The target is a LytTR family two-component transcriptional regulator from Bacteroidota.

Target sequence: MTVLKIGVVEDELVIARTILNSLEELGYSHCGPAINYTEAVDMLDNDKPDLVLLDIQLAGRKDGFDVAEKINETYKIPFIFLTANSDFETIGRAKLVKPHAYIVKPFTKEELYAAIEIAFNNFTAHRSHTKPEKGASHQGRNFMFVKDGYVFRKIFFDELLYLESEANYVLLHLKSLKKIMVRSTINDFMEHLDPDRFVRIHRRFSVNVHFIEDIFPDEVSLQGHRLPIGKSFRDGLFNVLGIKHS

Starting minibinder sequence: GKPKEYIYGEFPFTLIKNGQEVEVILLVSYDASLSKEEIKEMAKKDLRMARKLFGVPTPEEIEEIAQNFVNQ

Computed backbone of the complex, before any changes:
Amino acid sequence: MTVLKIGVVEDELVIARTILNSLEELGYSHCGPAINYTEAVDMLDNDKPDLVLLDIQLAGRKDGFDVAEKINETYKIPFIFLTANSDFETIGRAKLVKPHAYIVKPFTKEELYAAIEIAFNNFTAHRSHTKPEKGASHQGRNFMFVKDGYVFRKIFFDELLYLESEANYVLLHLKSLKKIMVRSTINDFMEHLDPDRFVRIHRRFSVNVHFIEDIFPDEVSLQGHRLPIGKSFRDGLFNVLGIKHS
Amino acid sequence: GKPKEYIYGEFPFTLIKNGQEVEVILLVSYDASLSKEEIKEMAKKDLRMARKLFGVPTPEEIEEIAQNFVNQ
Repeated sequence: MTVLKIGVVEDELVIARTILNSLEELGYSHCGPAINYTEAVDMLDNDKPDLVLLDIQLAGRKDGFDVAEKINETYKIPFIFLTANSDFETIGRAKLVKPHAYIVKPFTKEELYAAIEIAFNNFTAHRSHTKPEKGASHQGRNFMFVKDGYVFRKIFFDELLYLESEANYVLLHLKSLKKIMVRSTINDFMEHLDPDRFVRIHRRFSVNVHFIEDIFPDEVSLQGHRLPIGKSFRDGLFNVLGIKHS
Repeated sequence: GKPKEYIYGEFPFTLIKNGQEVEVILLVSYDASLSKEEIKEMAKKDLRMARKLFGVPTPEEIEEIAQNFVNQ
């Protein structure tokens, strides 16, 4: 098993060193920093990284978008934008070059790890399993990462039965009689899930529609569980399932 | 600026429900800039919620788990 080599394109050297130290602590090989377009291309040619962390703002005439276009045209490896700016115009341009992720500065070592693992796994799965769909509004992921120390656990969506909210915690109910409890709101957690696959049915519950067995007037059943349907959530559930109602 | 640092807690529990063994893992994070005592009290709060939901860990175990966690 080879260690991933991560290239860093960042013109602020204190930030670049912090990133390189984090990569080293996470167990990645690394190269760079490249502070401009020319150095980035030299790094890509000479060091041949498996993935690039790429700041949008770079020294010189060409910026991170120019590096991204070069990567897509010539090197065809995944890259992640590092940005201090999340405004609409910056995000709009970034979508045109189809990065595998964005990280807004400042970020934690754990956020960096998650972004790298997600981007690389998505890139590898696409090339290995020939998954062609990459819609701008849909990621096509069949998994997510949940933090477990410095390691993020991959959870396939086909393993996740339903979510249960309790106070500031969410329980992830898995097929394997395993539950994962995280500190989150159900709304925040749902942002990581496909809205066509996971639907809110109650103040306290969201379900994976692939596992619904029966729908009763006030409940759904899935794999031995009966979960209530809140009145205000019924129309949304039926719309996702393609069930006509009046 | 510098990335924020976190200390991550992984607290596994096992219980029996309807004759079957159920594993629960509580995954939480704490701001690394907080004192050990602050992190311990936050960990105890998270562990008490697990106890409310699953009946485990016991109050004595909560104290021990939280203390061991901040001591590494």

All structures and outcomes here come from computation, not from measurements of binding.

## Position 27

Problem: What does L to F at position 27, in the binder's second strand, do?

Solution: The variant is a comparable predicted binder and is not kept. The pose shifts, and the ring packs against target V151 and R153 instead of I180. Contact with target D148 and the backbone hydrogen bond to M181 persist, suggesting an even trade.

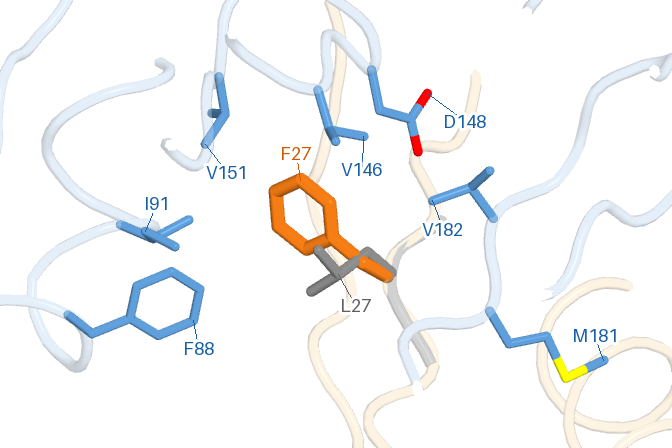
L to F at position 27 near target D148, V151 and M181, with the old side chain gray, the new one orange and target residues blue. These views use one predicted model apiece and draw its polar contacts as dashes; only those that persist from model to model count as bonds in the text.

## Position 17

Problem: How does K to E at position 17, in the first strand, fare?

Solution: It gives a better predicted binder, which becomes the parent sequence. Lysine has no lasting target contact, whereas glutamate forms a salt bridge with target K179. That attraction apparently outweighs the loss of binder F54's packing against the same lysine.

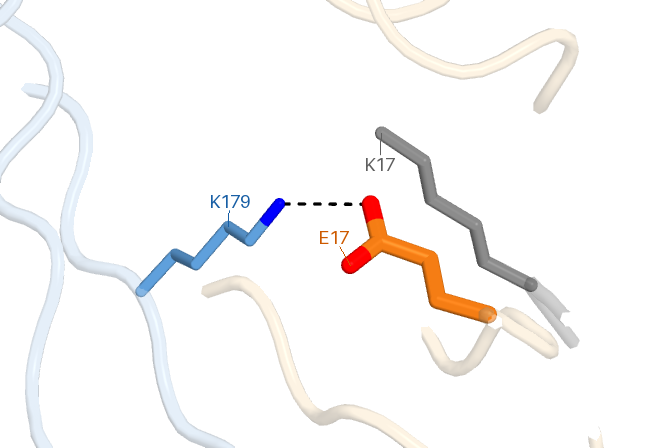
K to E at position 17, beside target K179.

## Positions 30 and 50

Problem: What follows from Y to I at position 30 together with A to E at position 50?

Solution: The variant is a far poorer predicted binder. In the parent sequence, strand residue Y30 only grazes target R183, and helix residue A50 only grazes target M181. The variant cannot be placed reliably, and neither change can be blamed alone.

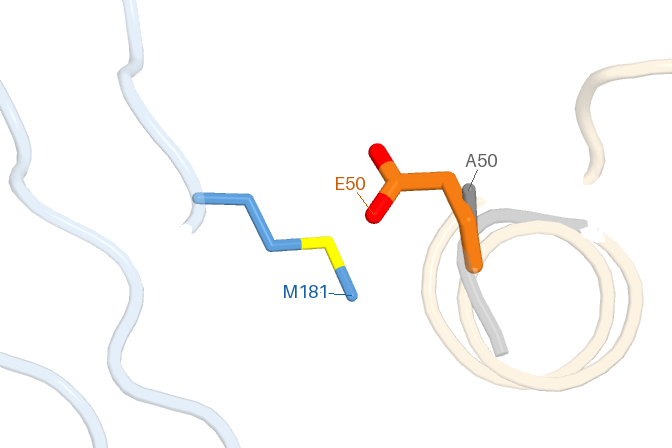
A to E at position 50, with target M181.

## Position 24

Problem: What is the effect of V to E at position 24, in the second strand?

Solution: A much poorer predicted binder results, with no dependable pose. Valine rests against target K179 and favors strand structure. Those qualities may matter more here than offering the lysine an opposite charge.

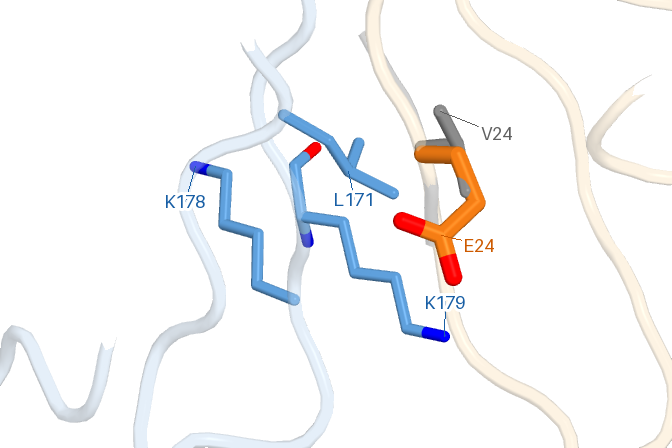
V to E at position 24, with target L171, K178 and K179.

## Glutamate at 26

Problem: Further along that strand, how does L to E at position 26 compare?

Solution: This is a far poorer predicted binder. Leucine packs against target M181, while glutamate merely brushes M181 and Y169, probably because a charge suits this greasy patch badly. The pose moves, and despite some new packing nearby, binder V28 and S29 lose their contacts with target R183.

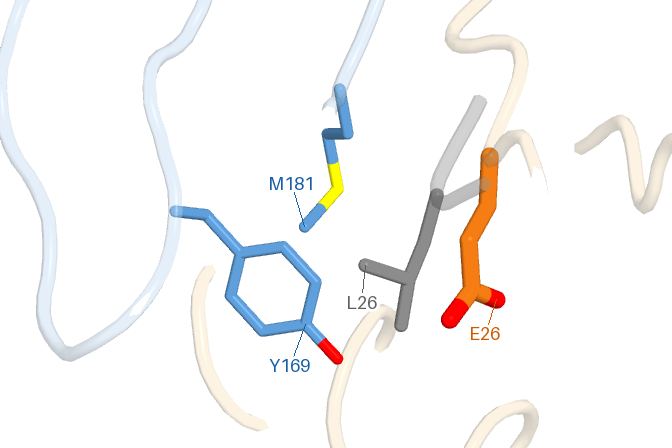
L to E at position 26, near target Y169 and M181.

## Phenylalanine at 26

Problem: What about L to F at position 26?

Solution: Predicted binding is about level, and leucine stays. The ring retains target M181 and reaches Y169 and V182, while binder V28 stops packing against target R183. The position seems to need hydrophobic character more than extra size.

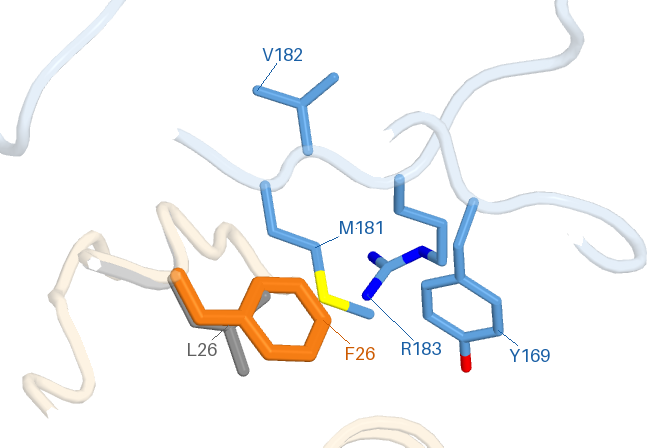
L to F at position 26, among target Y169, M181, V182 and R183.

## Position 23

Problem: Does E to Q at position 23, in the second strand, matter?

Solution: The variant is a similar predicted binder and is set aside. Packing against target K178 disappears, but the backbone hydrogen bonds to target L177 and K179 remain. This strand pairing needs no side-chain charge, which may explain the tolerance.

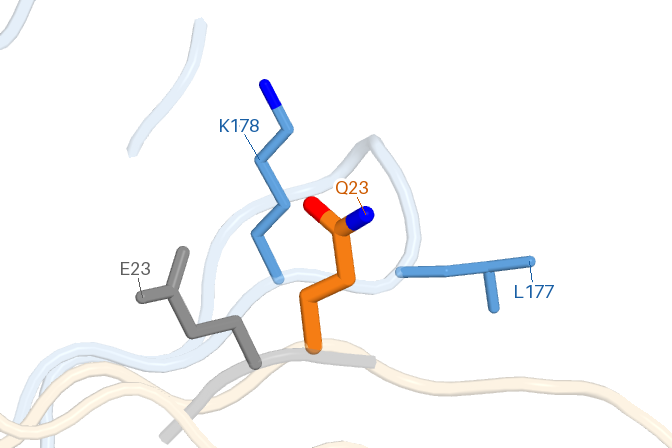
E to Q at position 23, beside target L177 and K178.

## Phenylalanine at 46

Problem: In the binder's first helix, what comes of D to F at position 46?

Solution: It makes a far poorer predicted binder. Aspartate forms a salt bridge with target R183 and both touches and hydrogen-bonds to target Y169. A bulky nonpolar ring can supply neither polar interaction, plausibly why no trustworthy pose emerges.

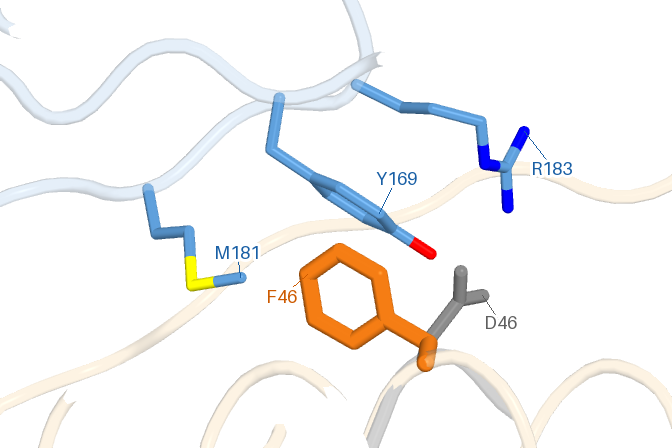
D to F at position 46, with target Y169, M181 and R183.

## Position 28

Problem: How does V to R at position 28, in the second strand, turn out?

Solution: The variant is a poorer predicted binder. Arginine keeps valine's packing against target R183 and adds a backbone hydrogen bond to target D148, but brings positive charge close to R183. Repulsion is a likely cost, and binder S29 also loses its hydrogen bond to that residue.

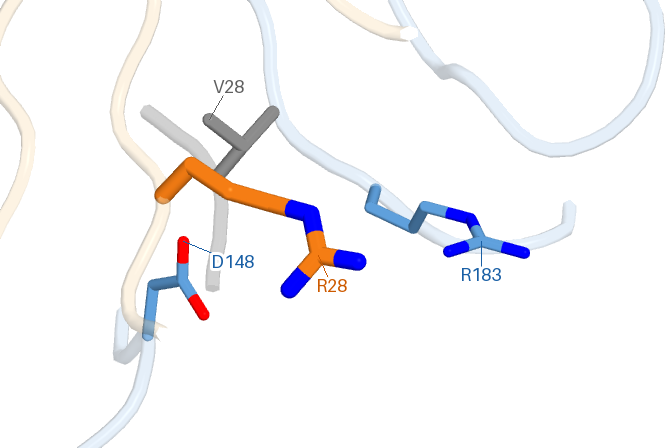
V to R at position 28, near target D148 and R183.

## Position 22

Problem: What does V to I at position 22, in the same strand, do?

Solution: It yields a roughly equivalent predicted binder, so valine remains. Both branched side chains lie against target L177 and K179, and the additional carbon finds no new partner.

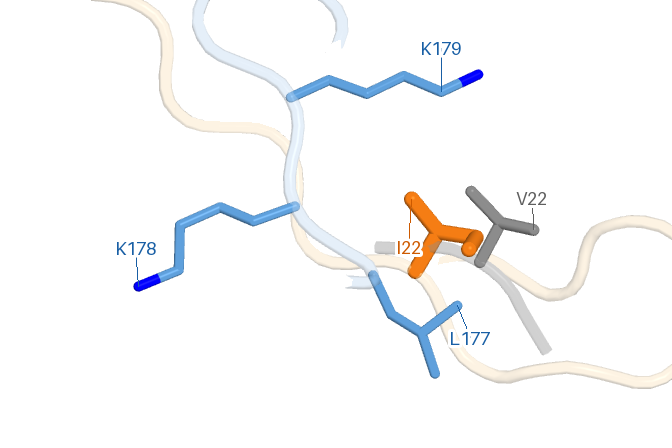
V to I at position 22, beside target L177, K178 and K179.

## Proline at 46

Problem: What happens with D to P at position 46?

Solution: The result is a much poorer predicted binder that cannot be positioned with confidence. Proline has no group to replace aspartate's bonds to target Y169 and R183, and it may also disturb the helix.

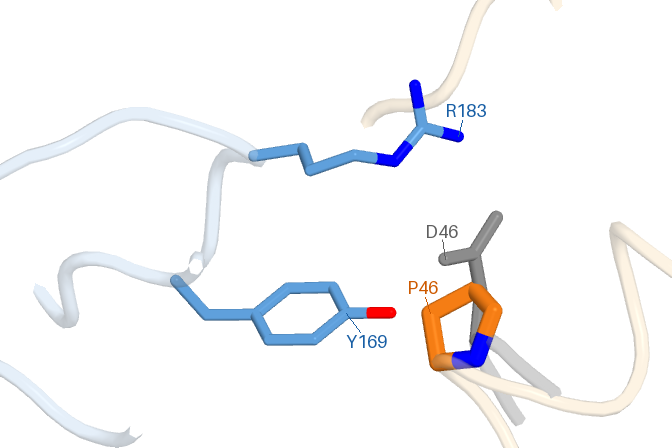
D to P at position 46, with target Y169 and R183.

## Position 10

Problem: How does E to R at position 10, in the first strand, compare?

Solution: This variant is a better predicted binder and becomes the parent sequence, retaining E17. A salt bridge to target R153 gives way to one with target D148. The new pairing appears more valuable even with R153's like charge nearby, though the contacts do not show why.

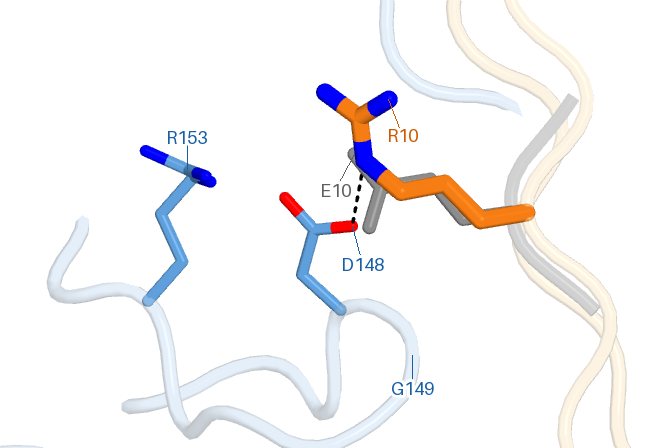
E to R at position 10, near target D148, G149 and R153.

## Position 20

Problem: What results from Q to I at position 20, early in the second strand?

Solution: The change produces a poorer predicted binder. Either residue packs against target L177, but with isoleucine present, binder V22 no longer does. That loss may be responsible, despite a new contact between binder P3 and target A84.

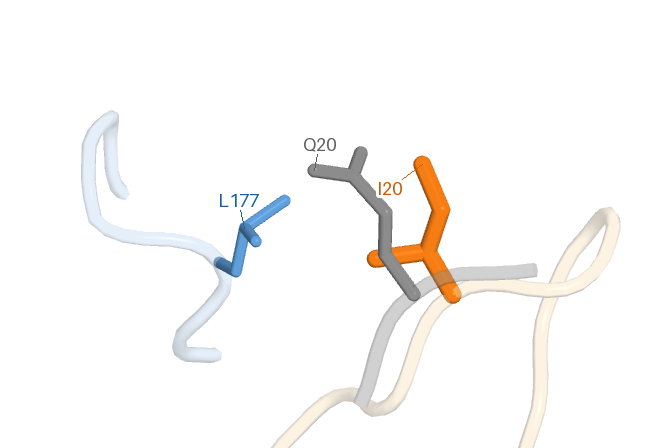
Q to I at position 20, beside target L177.

## Positions 29 and 50

Problem: How does S to E at position 29 fare alongside A to V at position 50?

Solution: Together they give a better predicted binder, and both enter the parent sequence. Strand position 29 keeps its backbone hydrogen bond to target R183, helix position 50 still packs against target M181, and binder F54 regains target K179. Valine may fill space better, or glutamate may complement R183's charge, but their contributions cannot be separated.

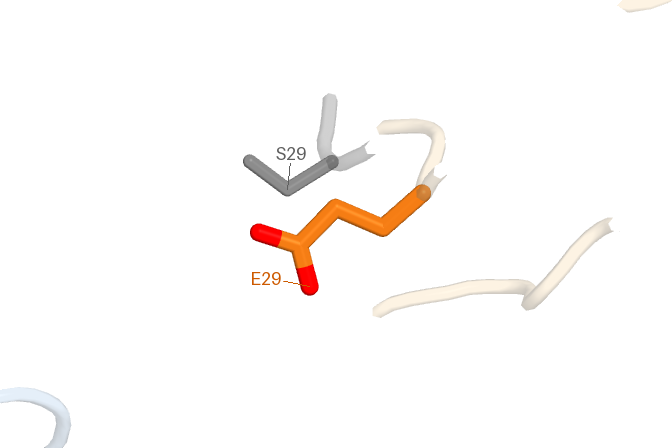
S to E at position 29, with no target residue near enough to draw.

## Position 3

Problem: What is the effect of P to L at position 3, in a binder loop?

Solution: Predicted binding is essentially unchanged, and proline stays. Neither residue touches the target consistently. The pose shifts at little apparent cost, removing binder Y8's hydrogen bond to target K147 and binder E23's packing against target K178.

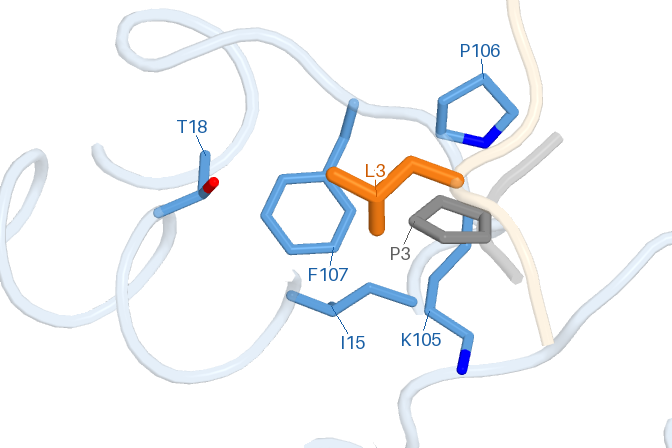
P to L at position 3, with target I15, T18, K105, P106 and F107.

## Position 53

Problem: What follows from L to V at position 53, in the first helix?

Solution: The variant is a poorer predicted binder. Valine still touches target E166 and M181, but binder V50 loses its contact with M181. The shorter side chain, less suited to a helix, may loosen the packing along this face.

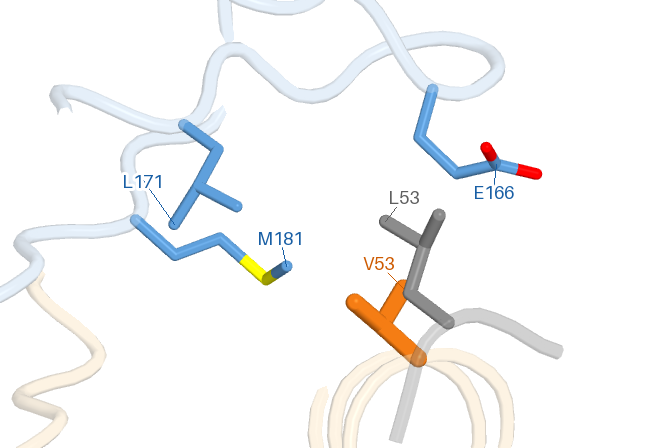
L to V at position 53, near target E166, L171 and M181.

## Asparagine at 46

Problem: How does D to N at position 46 turn out?

Solution: It is a far poorer predicted binder. Asparagine keeps the hydrogen bond to target Y169 but loses the packing there and the salt bridge to target R183, and binder E29 also lets go of R183. Since asparagine nearly matches aspartate in shape, the missing negative charge is the likely cause, consistent with the phenylalanine and proline variants.

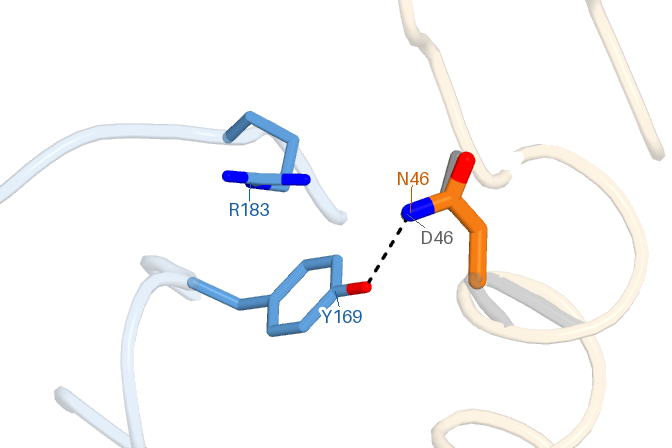
D to N at position 46, beside target Y169 and R183.

## What the predictions favor

The best design combines E to R at position 10, K to E at position 17, S to E at position 29 and A to V at position 50. It is a far better predicted binder than the start, with a confidently modelled interface.

Final sequence: GKPKEYIYGRFPFTLIENGQEVEVILLVEYDASLSKEEIKEMAKKDLRMVRKLFGVPTPEEIEEIAQNFVNQ

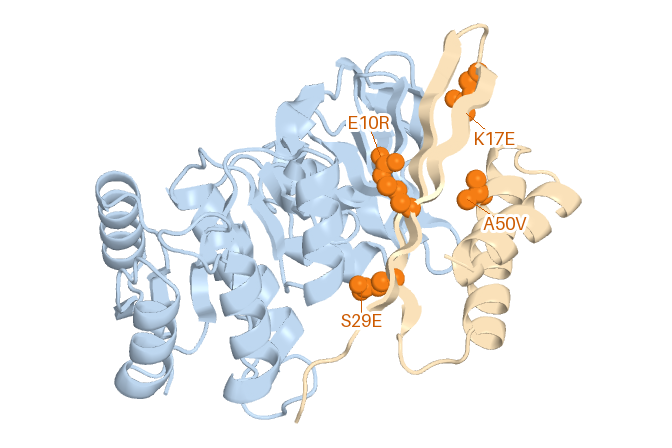
The final complex, with the target pale blue, the binder pale orange and side chains that differ from the start as orange spheres.

The predictions favor a binder strand whose backbone at positions 23, 25 and 27 pairs with target L177, K179 and M181. Hydrophobic side chains surround this pairing: valine or isoleucine at 22, valine at 24, and leucine or phenylalanine at 26 and 27. From the binder's helix, M49, V50 and L53 cover target M181, while binder F54 meets target L171 and K179.

Charge is favored at specific places: aspartate at 46 for target R183 and Y169, glutamate at 17 for target K179, and arginine at 10 for target D148. Glutamate at 29 and valine at 50 are supported only as a pair. The predictions argue against replacing binder D46, putting glutamate at 24 or 26, placing arginine at 28, using isoleucine at 20, shortening binder L53 to valine, or combining isoleucine at 30 with glutamate at 50.